Researcher: The target is the mannose-specific IIA component of a PTS system from Erysipelotrichaceae, possibly just one domain. Our antibody Fv meets a patch of helices and loops.

Target: MRKILIASHGKFAEGVVDTVTFFAGEQNISFICAYIDNQSLQEKIEVALQDIKEEDELVIFTDLLGGSVNRAFLPYLQRQHTHIITGVNLAVILEIVAKQDDYLMNEEVNAIVNEAQKQLVYLNCYEVMTSEDDE

Starting heavy chain (HC, VH) and light chain (LC, VL): VH: EVKLEESGGGLVQPGGSMKLSCVASGFNFKGSDMNWVRQSPEKGLEWVAEIDPENDDEGTHYAESVKGRFTISRDDSKSSVYLQMNNLRPEDTGIYYCTRFFSTSFDYWGQGTLVTVSA VL: DIVLTQSPASLAVSLGQRATISCRASESPNGNVPVIINWFQQKPGQPPKLLIYSTTNLASGVPARFSGSGSGTDFSLNIHPMEEDDIAMYFCQQSLILPTTFGGGTKLEIK

Modeller: Structures and binding effects here are model predictions, so experiments might disagree. Numbering is sequential along each chain, and residues without HC or LC are the target's.

Researcher: HC Asp33 in CDR-H1 forms a salt bridge with Arg71. Is it true that HC p.Asp33Arg would leave binding unaffected?

Modeller: No, predicted binding drops sharply, and the model cannot place the complex reliably. Replacing attraction to Arg71 with repulsion is the likely cause. The starting design remains the incumbent.

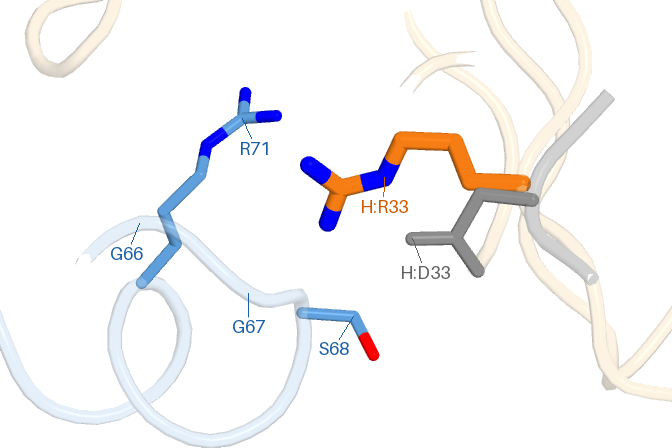
HC p.Asp33Arg, with the old side chain gray, the new one orange, and target Gly66, Gly67, Ser68 and Arg71 blue. Dashes in these pictures mark polar contacts in a single prediction; the discussion ignores those that don't recur across predictions.

Researcher: HC Phe101 in CDR-H3 rests against Arg71. How does HC p.Phe101Arg affect the thermodynamic favourability of binding?

Modeller: It goes up greatly in the prediction, making this variant the incumbent. The arginine lies against Arg71 despite their like charges. HC Asp52 gains a salt bridge to Arg71 and contact with Ser68, and HC Glu58 reaches Gln42, while LC Val33 loses Leu74. The benefit may come from this wider resettling.

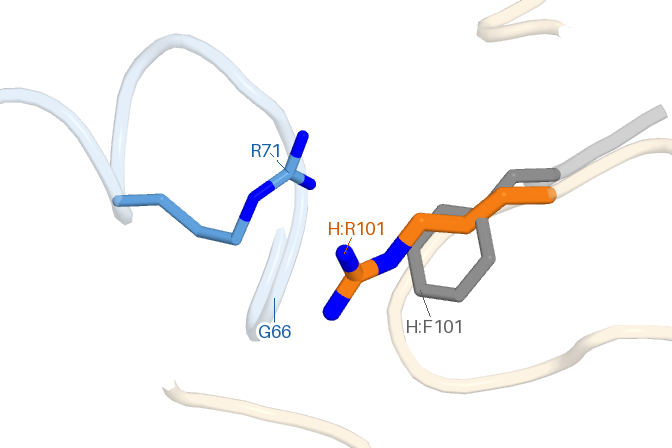
HC p.Phe101Arg with target Gly66 and Arg71.

Researcher: If HC p.Asp33Glu lengthened that acid bridging to Arg71, would binding suffer?

Modeller: No, it is predicted to hold steady, so the incumbent stays. Glutamate keeps the bridge and hydrogen-bonds to Ser68's side chain and backbone. LC Val33 regains Leu74, while HC Ser103 loses Leu64. The charge seems to matter more than the length.

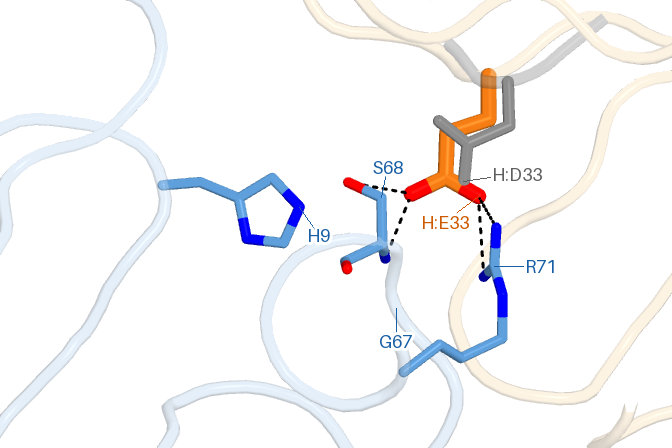
HC p.Asp33Glu with target Ser68 and Arg71.

Researcher: HC Thr104 in CDR-H3 leans on Leu65. Categorise HC p.Thr104Ile: affinity-enhancing, affinity-reducing or affinity-neutral.

Modeller: Affinity-neutral as modelled, and not kept. Isoleucine meets Leu65 through a hydrogen bond between backbones, which needs no particular side chain, and HC Ser103 loses Leu64.

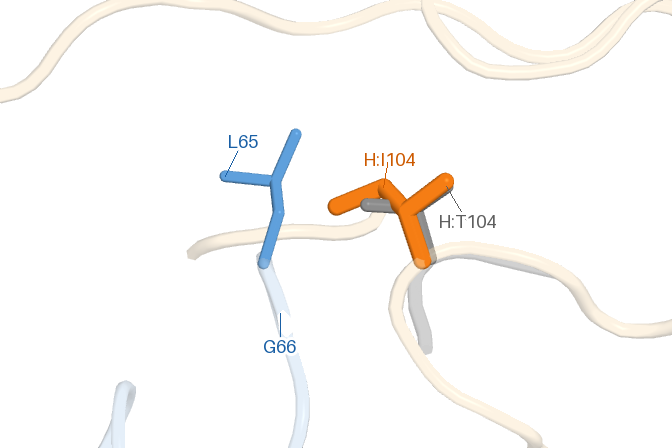
HC p.Thr104Ile with target Leu65 and Gly66.

Researcher: HC Ser103 touches Leu64 and hydrogen-bonds to Leu65's backbone. Would HC p.Ser103Gly leave binding unaffected?

Modeller: No, predicted binding rises, and this becomes the incumbent. Glycine only grazes the loop from Leu64 to Gly67, but HC Thr104 gains a backbone hydrogen bond with Leu65, and LC Val33 recovers Leu74. Removing the side chain may let the loops fit together better.

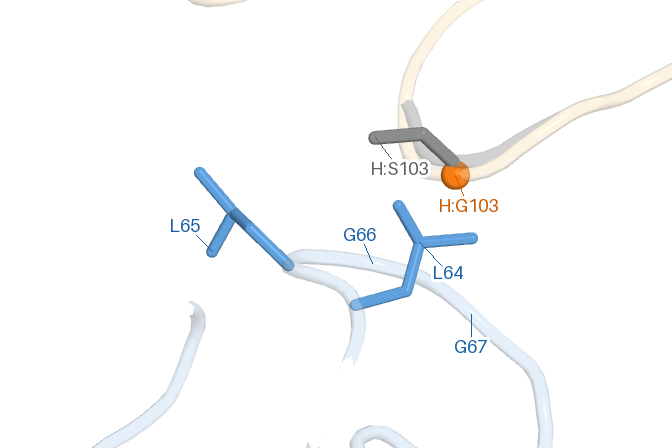
HC p.Ser103Gly with target Leu64, Leu65, Gly66 and Gly67.

Researcher: HC Asp52 in CDR-H2 contacts Ser68 and pairs with Arg71. What does HC p.Asp52Leu do to the favourability of binding?

Modeller: The computed favourability goes up, and the substitution joins the incumbent. Leucine sits against Ser68 and gives up the salt bridge. With HC Asp33 and HC Glu50 already serving Arg71, another acid may not repay the cost of shedding its water.

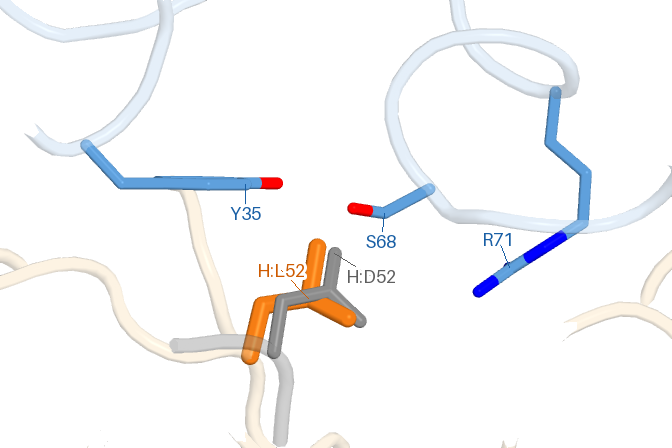
HC p.Asp52Leu with target Tyr35, Ser68 and Arg71.

Researcher: HC Asp33 still bridges to Arg71. Would binding suffer from HC p.Asp33Glu in this background?

Modeller: No, the prediction holds steady, and aspartate stays. Glutamate again keeps the bridge and hydrogen-bonds to Ser68, suggesting that either acid suffices.

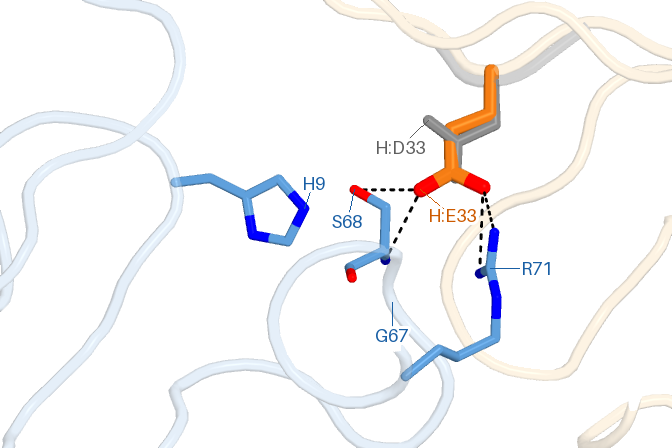
HC p.Asp33Glu in the updated background, with target Ser68 and Arg71.

Researcher: HC Glu50 in CDR-H2 also forms a salt bridge with Arg71. How would you categorise HC p.Glu50His?

Modeller: Affinity-reducing in the model, so it is dropped. Histidine hardly reaches Arg71, and HC Glu58 ends up near the like-charged Glu43. Losing this bridge probably costs binding, since a mostly neutral histidine cannot replace the acid.

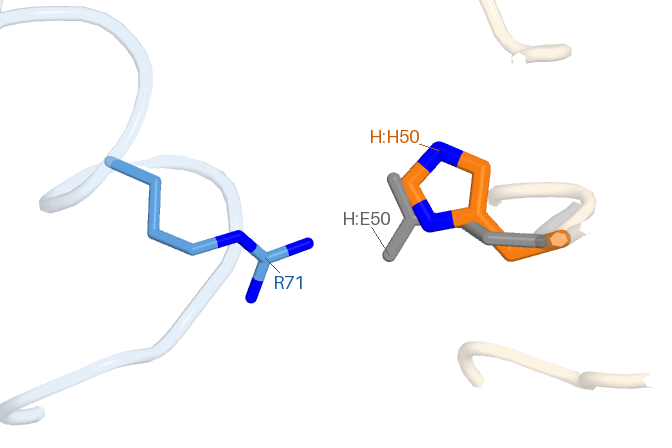
HC p.Glu50His with target Arg71.

Researcher: LC Val33 in CDR-L1 nestles against Leu74 and Leu77. Is it true that LC p.Val33Thr would leave binding unaffected?

Modeller: Yes, predicted binding is essentially unaffected, and valine stays. Threonine touches both leucines, presumably because its branched shape resembles valine's.

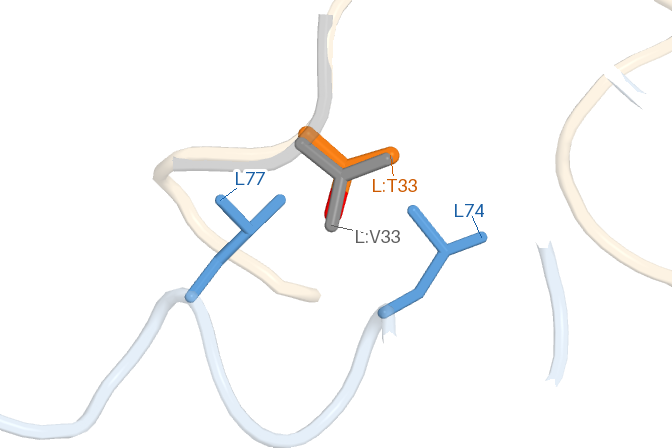
LC p.Val33Thr with target Leu74 and Leu77.

Researcher: HC Asn55 in CDR-H2 just brushes Asn38. How does the favourability of binding respond to HC p.Asn55Leu?

Modeller: It is predicted to be unaffected, leaving the incumbent in place. Leucine contacts Ile36 and Asp37, but these contacts bring no evident gain.

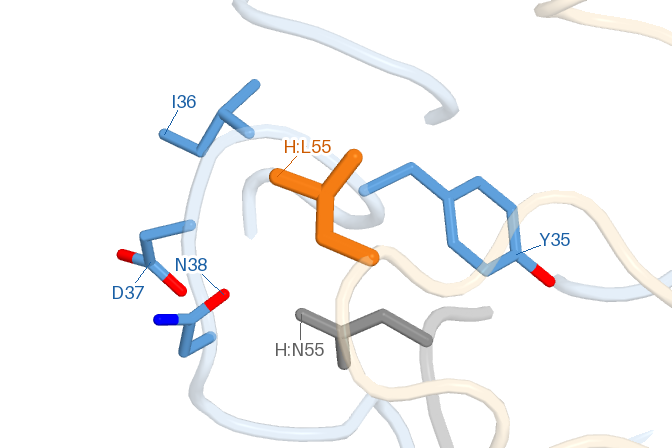
HC p.Asn55Leu with target Ile36, Asp37 and Asn38.

Researcher: HC Glu54 lies against Tyr35 and Ser40 and hydrogen-bonds to Leu41's backbone. Would binding suffer with HC p.Glu54Asp?

Modeller: No, it is expected to hold steady, and glutamate stays. Aspartate keeps the same contacts, so the shorter acid apparently reaches far enough.

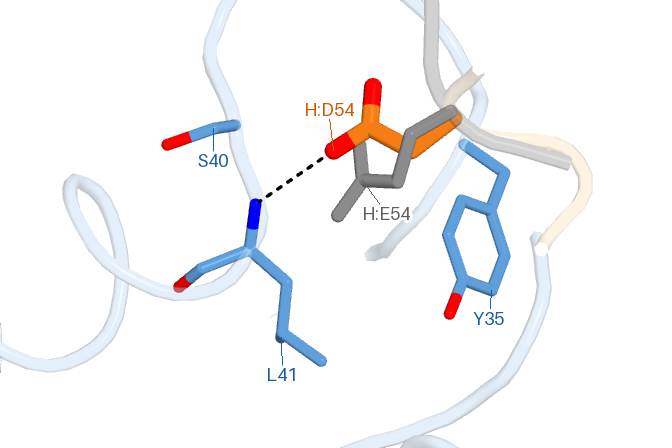
HC p.Glu54Asp with target Tyr35, Ser40 and Leu41.

Researcher: HC Glu58 hydrogen-bonds to Ser40 and touches Gln42. Which category fits HC p.Glu58His?

Modeller: Affinity-neutral by prediction, and not carried forward. Histidine rests against both residues without the hydrogen bond, which suggests that bond is replaceable.

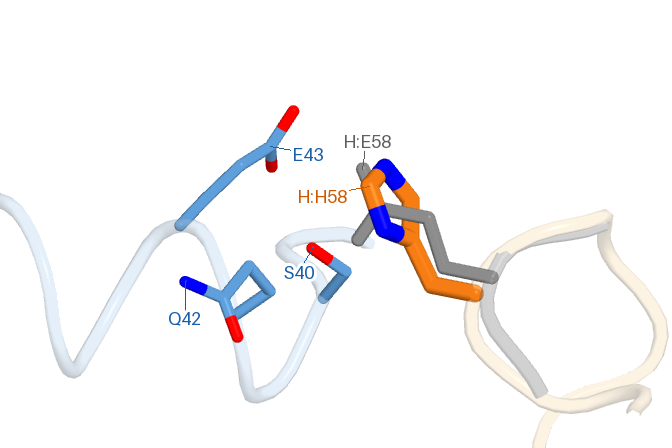
HC p.Glu58His with target Ser40, Gln42 and Glu43.

Researcher: LC Thr100 in CDR-L3 has no lasting contact with the target. Would LC p.Thr100Val leave binding unaffected?

Modeller: Yes, essentially unaffected in the model, and the incumbent stands. Valine makes no lasting contact either, which probably explains the result.

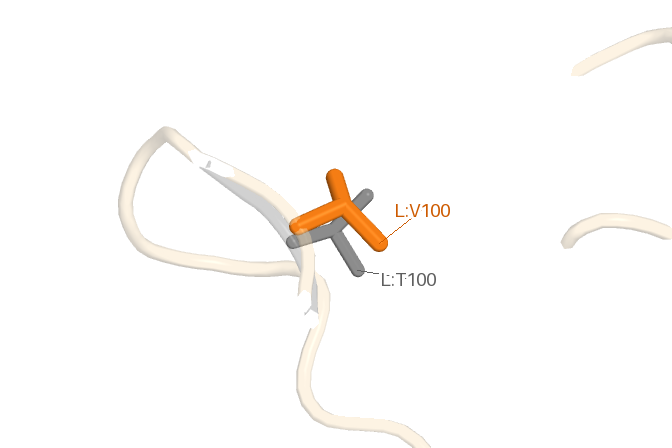
LC p.Thr100Val, with no target residue close enough to draw.

Researcher: LC Asn32 in CDR-L1 touches Leu77 and hydrogen-bonds to its backbone. How does LC p.Asn32Asp affect the favourability of binding?

Modeller: The computed favourability is unaffected, and asparagine stays. Aspartate lacks the amide hydrogen-bond donor and only skims Leu77, so this contact seems to contribute little.

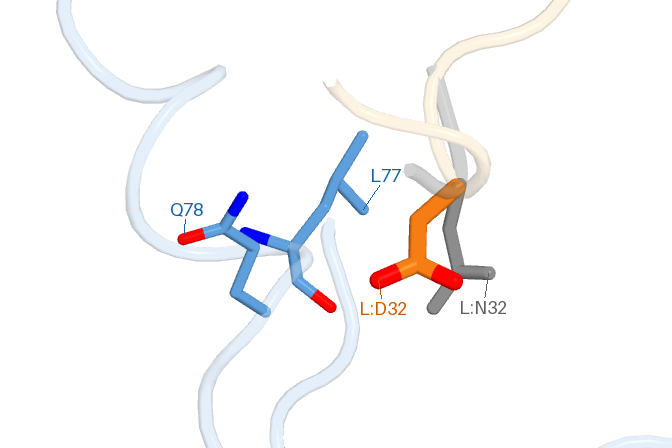
LC p.Asn32Asp with target Leu77 and Gln78.

Researcher: HC Gly103 lightly touches the loop from Leu64 to Gly67. If HC p.Gly103Tyr were made, would binding suffer?

Modeller: Yes, predicted binding suffers badly, so glycine stays. Tyrosine presses against Leu64, while HC Phe102 loses its contact there. Glycine outperforms both serine and tyrosine, suggesting a need for little bulk or a flexible backbone.

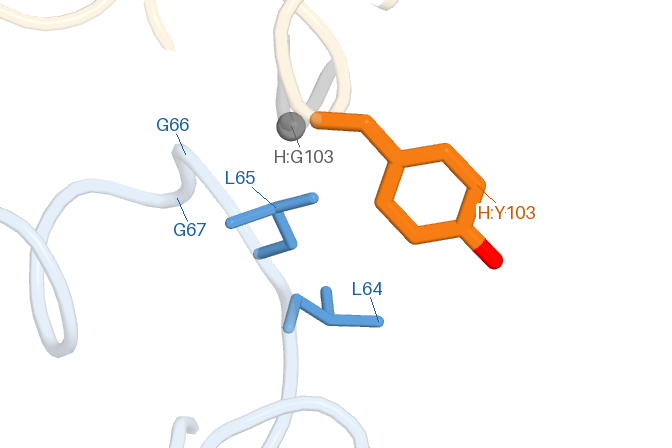
HC p.Gly103Tyr with target Leu64, Leu65, Gly66 and Gly67.

Researcher: Which design is best overall?

Modeller: The incumbent carrying HC p.Asp52Leu/p.Phe101Arg/p.Ser103Gly. It is predicted to bind far better than the start, with a confidently modelled interface in which HC Arg101 also hydrogen-bonds to Gly66's backbone.

Final sequences: VH: EVKLEESGGGLVQPGGSMKLSCVASGFNFKGSDMNWVRQSPEKGLEWVAEILPENDDEGTHYAESVKGRFTISRDDSKSSVYLQMNNLRPEDTGIYYCTRRFGTSFDYWGQGTLVTVSA VL: DIVLTQSPASLAVSLGQRATISCRASESPNGNVPVIINWFQQKPGQPPKLLIYSTTNLASGVPARFSGSGSGTDFSLNIHPMEEDDIAMYFCQQSLILPTTFGGGTKLEIK

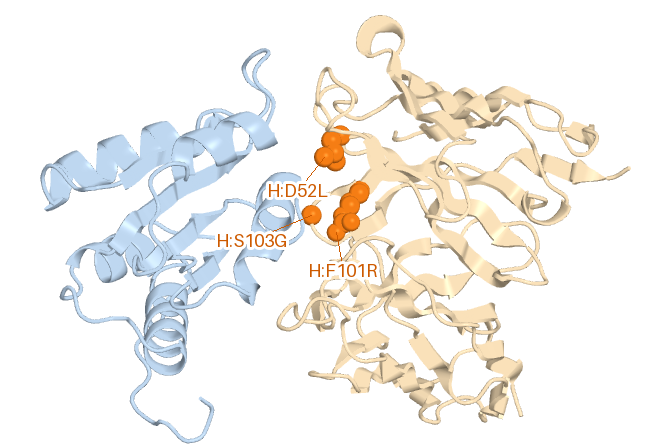
The final complex, with the target pale blue, the binder pale orange and side chains differing from the start as orange spheres.

Researcher: What does this target want from a binder?

Modeller: The predictions favour acids facing Arg71, with aspartate or glutamate at HC 33 and glutamate at HC 50. Nearby, they prefer leucine to aspartate at HC 52, against Ser68, and arginine to phenylalanine at HC 101, beside Gly66. Glycine at HC 103 suits the target's loop, with HC Phe102 on Leu64 and HC Thr104 on Leu65.

Further out, either acid at HC 54 serves Tyr35, Ser40 and Leu41, and a small branched residue at LC 33 serves Leu74 and Leu77. The predictions argue against arginine at HC 33, histidine at HC 50 and bulk at HC 103.